# Fitting a minibinder to the surface of MepB

The binder covers a patch of MepB, a protein from Bacilli, made mostly of strands and the loops around them. Aromatic and other nonpolar side chains share this surface with several lysines, an arginine, an aspartate and a run of asparagines.

MepB sequence: MTKHLQNMQSLDLVKELLQVNHSNTSIEIKTEPWNADYEAFRCELNGQTYMSRRAHKTPKKRGYFFAMWCKDDDNNNRPYQDAEFPMFLVVNVIDGQRFGQFVFPREVLVKQHIISTTSHKGKMALRVYPTWEEDLNPSAAKTQHWQDKYFTNLTIE

Starting binder, 67 residues: DIDLDDDDDDTFDNEESFIREIAKQLFWALQEGNESALSFLLQVVKEMDPDQRSRVISLLRRLLAQQ

Folding the sequences together gives this model.
């Protein structure tokens, strides 16, 4: 019986993740002014800070997609910068019967050029490849390989 | 002029690859009647800069005209 997980929004998955082995844990949630319709939010627990996104299946492609940008002072899109980014990025995958969650430390996002530093510009979007994604092209397979270290399969069978 | 079978843009290393991918995904969502993907992708387009949005729409129009 997986009714609870099938109806869970990414906020519920993040709450379950952060409550592992702790009772009476409190969490502060801040909604993002952008990307709100695809469940973007920030949260903090025990001094640890998180950015959360839900990745979505798109046609003809393996993996799951989400946009990750913010607005500068002129209301133009830009990638997030290292100095402003929370300690972790949580990417939730909720796809019918399959559930998964990536938890990326900020330093991995820097290493992979996902967020900007003084030496390189970050990205406006990302694809994530849960371990259940097969028959990947070489570029996607390389991406899945480094992402796998941060992935938890939450699918119940 | 846009190769629908090209799938080497999954890294999003530059703005052009991002814009092209969004246009391709919108095209396929329309062709397949995938309302969930369409709704999500249209929200992405809604939040783009006007220039980015115009480029996505221009590419989408060309793809639709080719069928």
């Amino acid at each position: 019986m997986t009714k609870h997980l099938q109806n869970m929004q990414s906020l519920d998955l993040v709450k379950e993740l952060l409550q592992v082995n702790h009772s009476n844990t409190s969490i502060e949630i801040k909604t993002e002014p952008w990307n709100a319709d695809y469940e973007a939010f920030r949260c903090e627990l025990n001094g640890q800070t998180y950015m959360s996104r839900r990745a979505h299946k798109t046609p003809k492609k393996r993996g799951y997609f989400f946009a990750m940008w913010c607005k500068d002072d002129d209301n133009n899109n830009r990638p997030y910068q290292d100095a402003e980014f929370p300690m972790f990025l949580v990417v939730n995958v909720i796809d019918g019967q399959r559930f998964g969650q990536f938890v990326f430390p900020r330093e991995v996002l820097v290493k992979q050029h996902i967020i900007s530093t003084t030496s390189h510009k970050g990205k406006m979007a990302l694809r994530v490849y849960p371990t259940w994604e097969e028959d990947l092209n070489p570029s996607a397979a390389k991406t899945q390989h480094w992402q796998d270290k941060y992935f938890t399969n939450l699918t119940i069978e | 002029d846009i190769d629908l079978d090209d799938d080497d843009d999954d890294t999003f290393d530059n703005e052009e690859s991002f814009i092209r991918e969004i246009a391709k995904q919108l095209f396929w969502a329309l062709q397949e009647g995938n309302e969930s993907a369409l709704s999500f992708l249209l929200q992405v387009v809604k939040e783009m800069d006007p220039d980015q949005r115009s480029r996505v729409i221009s590419l989408l129009r060309r793809l639709l005209a080719q069928q």

All structures here are computed, and every statement about binding is a prediction drawn from a modeled interface, not a measurement.

At the start, binder Phe12, in the opening loop, and Phe18 and Ile22, in helix 1, gather around target Phe65. Helix 2 runs past target Asp37, Tyr38 and Trp69, and the beginning of helix 3 meets target Asn77. Each mutant is made from, and compared with, the best design so far, called the baseline.

## Helix 1 and the binder's loops

Under Q25D, predicted binding to the target is worse. In helix 1, binder Gln25 hydrogen-bonds to target Thr58 and the backbone of Pro59. The shorter aspartate trades these bonds for salt bridges with target Lys61 and Arg127, while binder Glu21 loses its own bridge to that arginine. The new charge may simply compete for a partner already in use.

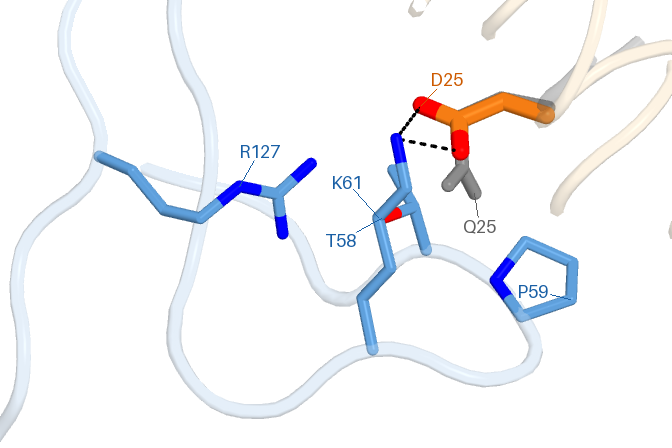
Q25D beside target Thr58, Pro59, Lys61 and Arg127, with the old side chain gray, the new one orange and target residues blue. These views use one predicted model apiece and draw its polar contacts as dashes; the text counts only contacts that most of the models share.

For the F12Y and D13S mutant, predicted affinity falls relative to the baseline. Binder Phe12 rests against target Phe65, Ala125 and Leu126; tyrosine adds a hydrogen bond to target Arg127 but lets go of Leu126. Next door, uncharged serine cannot keep the salt bridge from binder Asp13 to target Lys123. Either loss could be responsible.

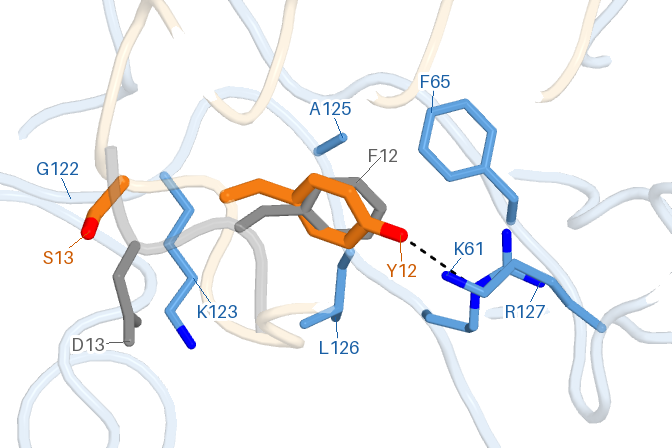
F12Y and D13S among target residues including Phe65, Lys123, Leu126 and Arg127.

With D9Y and Q25H, modeled binding suffers badly. Binder Asp9 has no lasting partner, and tyrosine there only grazes target Ser139. Binder His25 keeps a hydrogen bond to target Thr58 and reaches Lys61 and Arg127, but loses the bond to the Pro59 backbone. These contacts do not readily explain so large a drop, and neither mutation can be singled out.

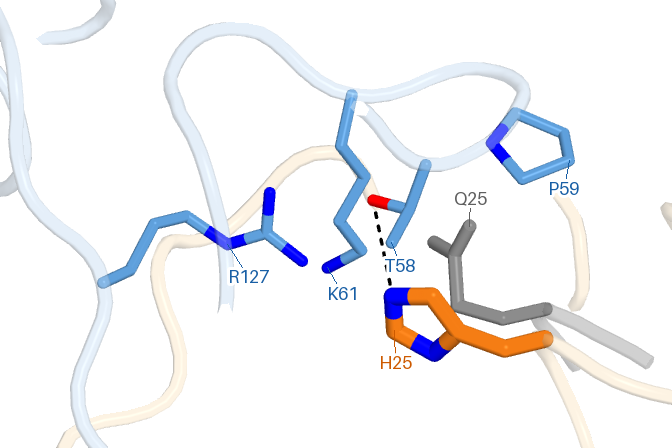
Q25H with target Thr58, Pro59, Lys61 and Arg127.

Under T11L and M48F, binding is predicted to be worse. Binder Thr11 hydrogen-bonds through its backbone to target Lys123, and binder Met48 brushes target Trp69 and Asn77. Neither replacement in these loops finds a steady contact, and the salt bridge from binder Asp13 to target Lys123 also disappears. A loosened hold on that lysine is a plausible cause. The starting design remains the baseline.

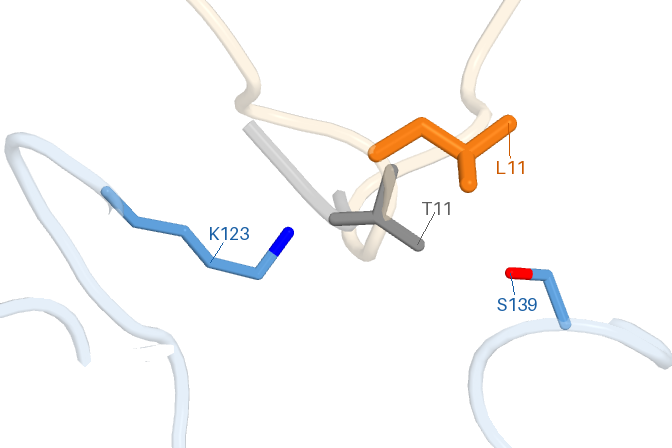
T11L near target Lys123 and Ser139.

## The start of helix 3

For the Q52M mutant, predicted affinity rises. Binder Gln52 offers a hydrogen bond to target Asn77, whereas methionine lies against both Asn77 and Met124. Binder Asp49 also gains a backbone hydrogen bond to target Asn77. A flexible, nonpolar side chain probably suits this spot because it extends the hydrophobic contact that binder Phe18 already makes with target Met124. Q52M joins the baseline.

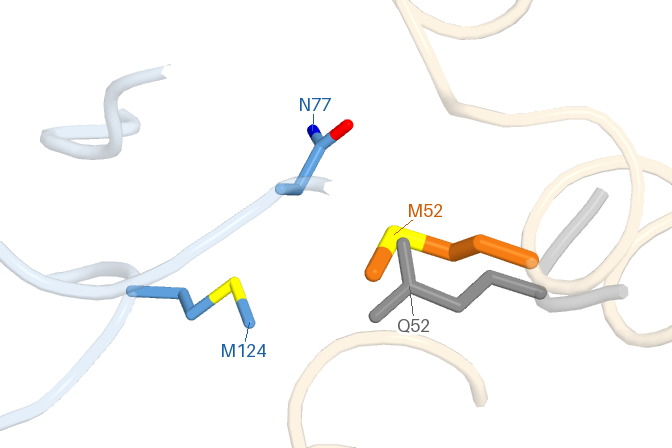
Q52M beside target Asn77 and Met124.

## Helix 2, helix 1 and the opening loop

With Q25L and E47G, modeled binding is essentially unaffected. In this baseline, binder Gln25 leans on target Thr58 and Pro59, and leucine retains the Thr58 contact. In helix 2, removing the binder's Glu47 side chain sacrifices contacts with target Asn35 and Trp69, but also takes a negative charge away from target Asp37. The backbone still bonds to target Lys71 and now to Asn77. Gains and losses may cancel, and neither mutation is kept.

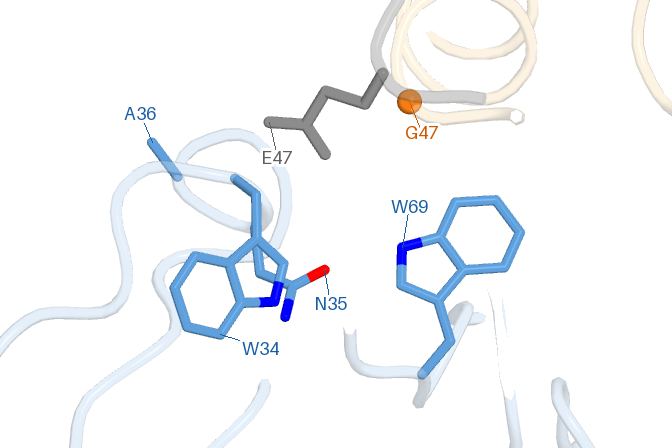
E47G with target Trp34, Asn35, Ala36 and Trp69.

For the E21T and F40Q mutant, computed affinity stays about level. Threonine gives up everything binder Glu21 does from helix 1, including salt bridges to target Lys61 and Arg127. In helix 2, glutamine keeps the contacts of binder Phe40 with target Asp37 and His56, but not Tyr38. Either both original side chains are dispensable or one mutation offsets the other. The baseline stands.

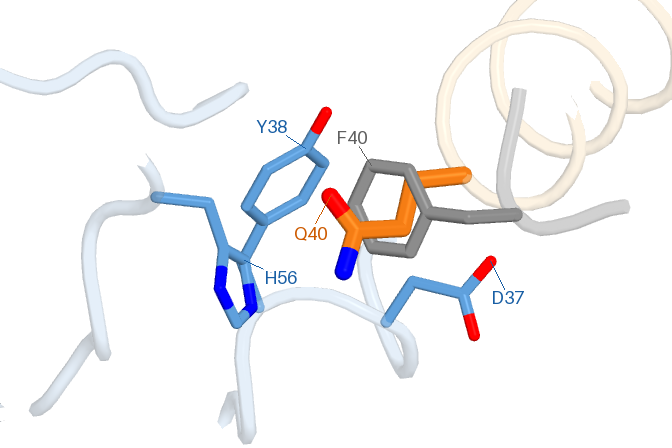
F40Q beside target Asp37, Tyr38 and His56.

As for D8Y, predicted binding is little changed. Binder Asp8, in the opening loop, has no stable contact with MepB, and tyrosine merely skims target Asn137. A large ring presumably adds little unless it has somewhere to bury itself, and the mutation is left behind.

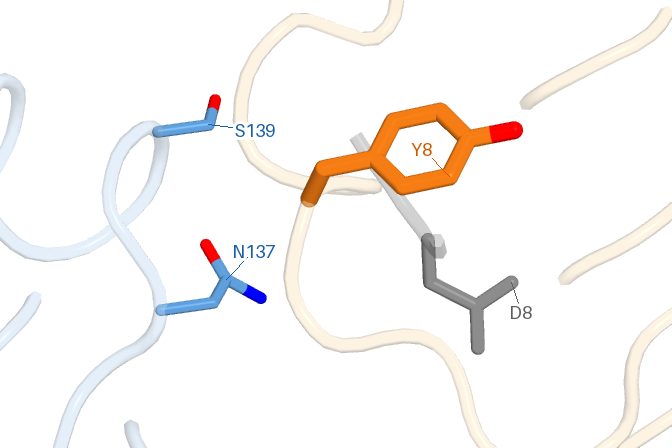
D8Y near target Asn137 and Ser139, with the old binder laid onto the new pose.

Under E47D, modeled binding is about the same. The shorter acid preserves the contacts of binder Glu47 with target Asn35, Trp69 and Lys71, adds a hydrogen bond to Tyr38, and no longer sits close to the like charge of Asp37. Among other shifts, binder Met52 slips off target Asn77 and binder Phe18 off target Ala67, which may offset the gains. Glutamate stays.

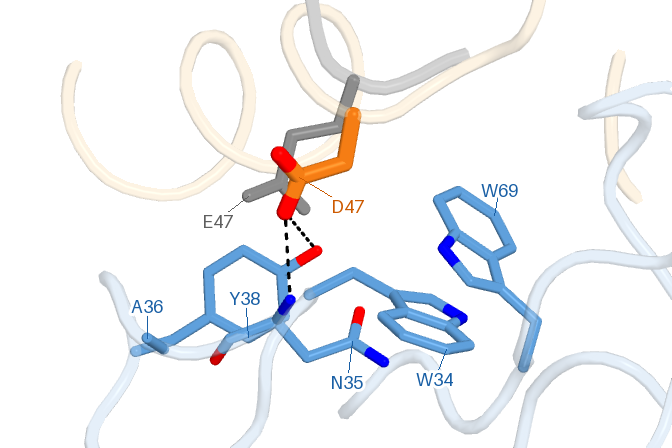
E47D among target Trp34, Asn35, Tyr38 and Trp69.

For the D8A and F40K mutant, predicted affinity rises. Binder position 8 has no steady contact before or after. Binder Lys40 gives up the phenylalanine's contacts with target Tyr38 and His56 but stays against Asp37, and binder Glu47 is no longer close to that aspartate. A positive charge plausibly suits this acidic spot, although no salt bridge appears. Removing an acid from the binder's very acidic loop could also matter, so the credit cannot be assigned. Both mutations join Q52M in the baseline.

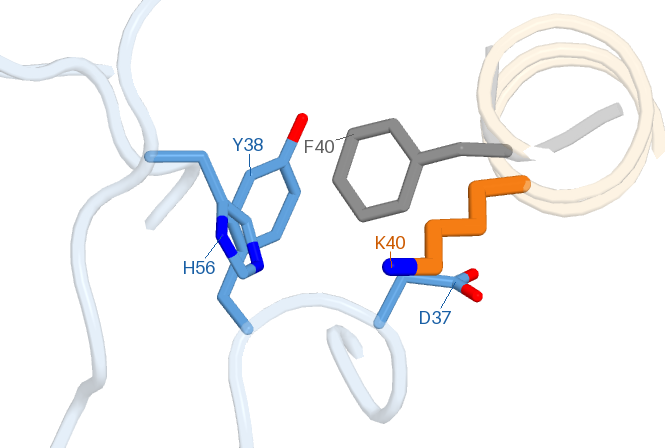
F40K beside target Asp37, Tyr38 and His56.

## Along helix 1 and around target Trp69

With L30I, computed binding is effectively unaffected. Neither leucine nor isoleucine at this helix 1 position makes lasting contact with the target, so the exchange of similar nonpolar side chains probably leaves the interface alone. The binder keeps Leu30.

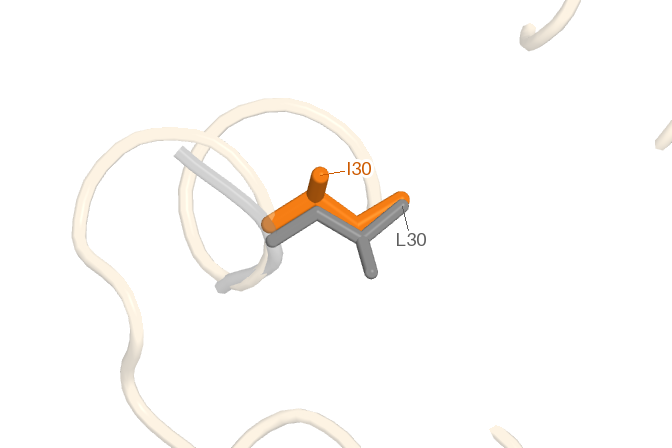
L30I, with no target residue near enough to be drawn.

Under F18M and E47G, predicted binding is worse. Binder Phe18 nestles among target Phe65, Ala67, Trp69, Met124 and Ala125; methionine misses Ala67. Glycine removes the packing of binder Glu47 against target Trp34 and Trp69. The opening loop also loses salt bridges, from binder Asp10 to target Lys61 and Arg127 and from binder Asp13 to target Lys123. A rigid ring may fill this nonpolar site better than a flexible chain, but the paired mutations leave that unproven.

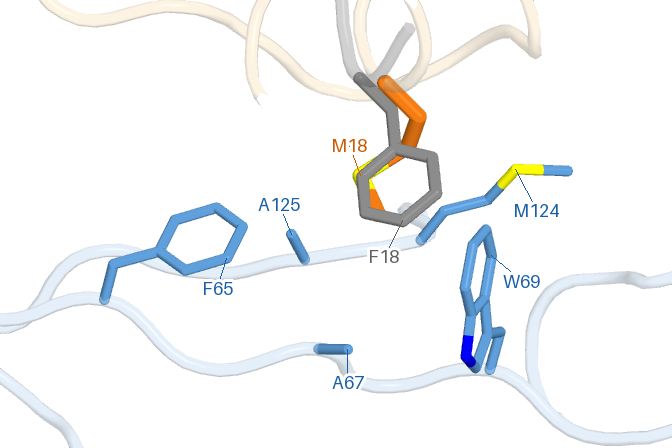
F18M among target Phe65, Ala67, Trp69, Met124 and Ala125.

For the E32L mutant, expected affinity stays roughly level. Binder Glu32, in helix 1, only brushes target Pro59 and Lys60 in this baseline. Leucine settles against the nonpolar proline ring, while contacts elsewhere come and go: binder Phe12 gains a backbone hydrogen bond with target Met124, and binder Asp13 loses its bridge to target Lys123. The trade appears even, and the baseline is unchanged.

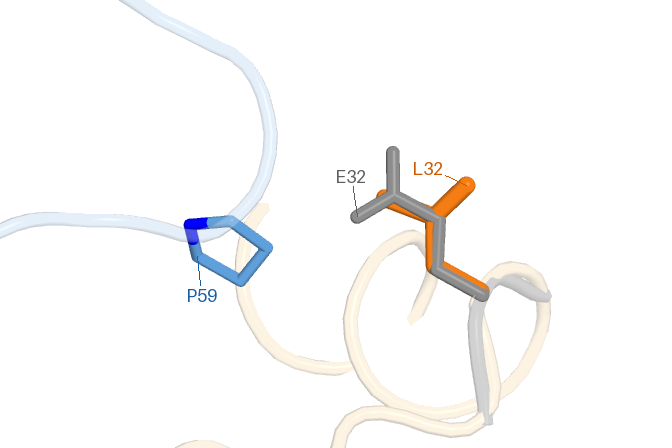
E32L beside target Pro59, with the old binder superimposed on the new pose.

## Around target Asn77, Pro59 and Asp37

With M52S, modeled binding suffers. Binder Met52 spans target Asn77 and Met124, while the small, polar serine holds on to neither. Methionine is thus favored over both glutamine and serine, which suggests that this position benefits from reach and nonpolar character together. Met52 stays.

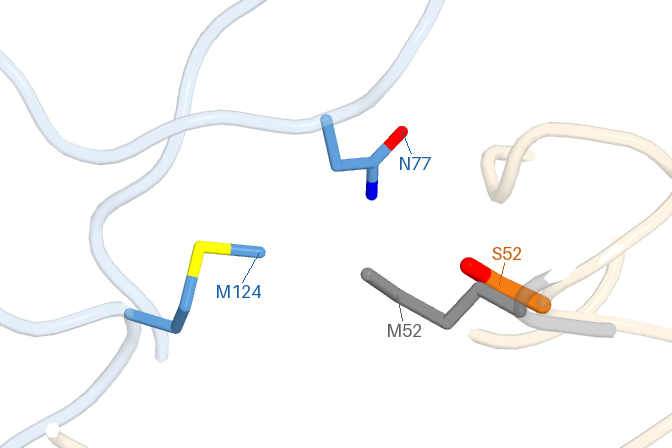
M52S beside target Asn77 and Met124.

Under E32N, predicted binding is much the same. Binder Glu32 lies at the fringe of target Pro59 and Lys60, and asparagine makes only glancing contact with the proline. Acidic, nonpolar and neutral polar side chains all fare alike here, so the position seems to contribute little. The mutation is not kept.

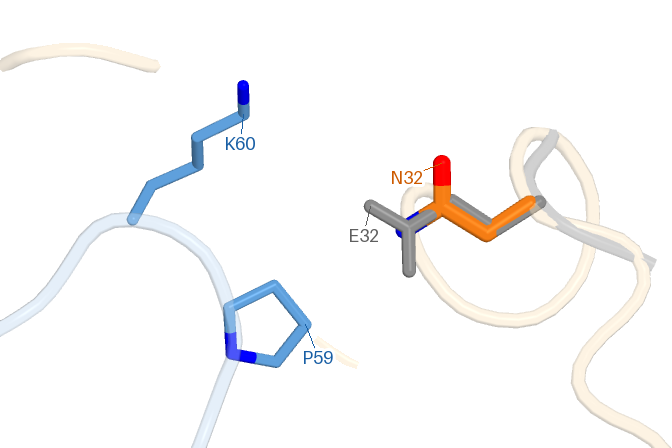
E32N near target Pro59 and Lys60.

For the E47G and D49N mutant, computed affinity falls. Glycine again removes the packing of binder Glu47 against target Trp34 and Trp69. In the loop before helix 3, the side chain of binder Asp49 hydrogen-bonds to the backbone of target Asn77; the asparagine side chain bonds to target Asn76 instead. Binder Met52 also leaves target Met124, and binder Asp13 loses its salt bridge. Since E47G is tolerated alongside Q25L, D49N is a reasonable suspect, but that comparison involves an earlier baseline and isolates neither mutation.

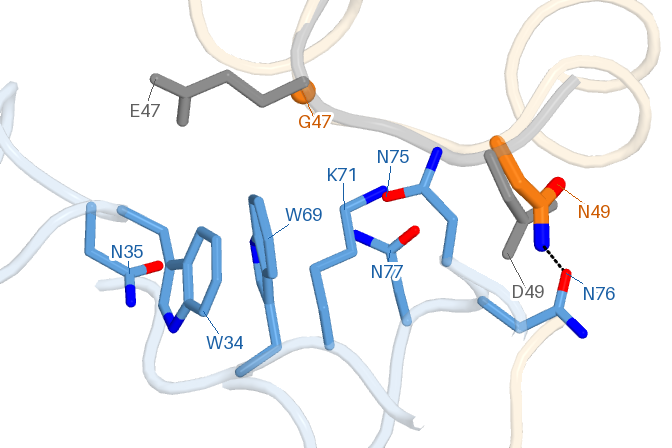
E47G and D49N among target residues including Trp34, Trp69, Lys71, Asn76 and Asn77.

As for Q43F, predicted binding is essentially unaffected. Binder Gln43, in helix 2, rests against target Asp37, and phenylalanine does the same without finding another partner. An aromatic ring likely has little to gain beside a carboxylate, and glutamine is retained.

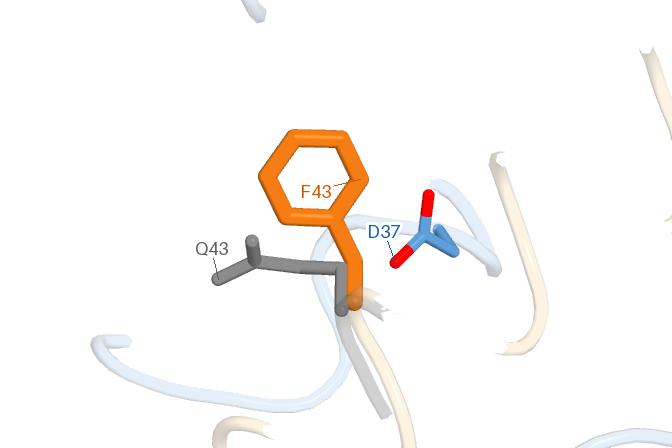
Q43F beside target Asp37.

## The whole interface

The best design carries D8A, F40K and Q52M, and its predicted binding is far better than that of the starting design.

Final binder sequence: DIDLDDDADDTFDNEESFIREIAKQLFWALQEGNESALSKLLQVVKEMDPDMRSRVISLLRRLLAQQ

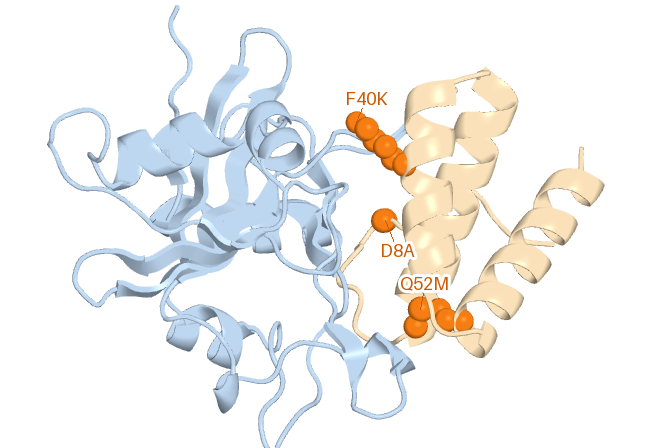
The final complex, with MepB pale blue, the binder pale orange and the side chains changed by D8A, F40K and Q52M as orange spheres.

The predictions favor a binder with a nonpolar center, in which Phe12, Phe18 and Ile22 cover target Phe65 and its neighbors. The clearest preference is for a long, nonpolar side chain at binder position 52, where methionine reaches target Asn77 and Met124. The case for phenylalanine at binder positions 12 and 18 rests on double mutants, as does the case for lysine at 40, facing target Asp37, together with alanine at 8.

Around that center, the models favor keeping binder Thr11 and Asp13 against target Lys123, and binder Asp49 against the backbone of target Asn77, again on the evidence of paired mutations. Glutamine suits binder position 25 beside target Thr58, with leucine tolerated alongside E47G, and either acid serves at position 47. Binder positions 30, 32 and 43 accept the replacements tried without predicted gain.

The changes to avoid in the binder are aspartate at 25, serine at 52 and especially the pairing of D9Y with Q25H, while glycine at 47 calls for caution. Adding an aromatic ring at the margins, with no nonpolar surface to receive it, brings no predicted benefit.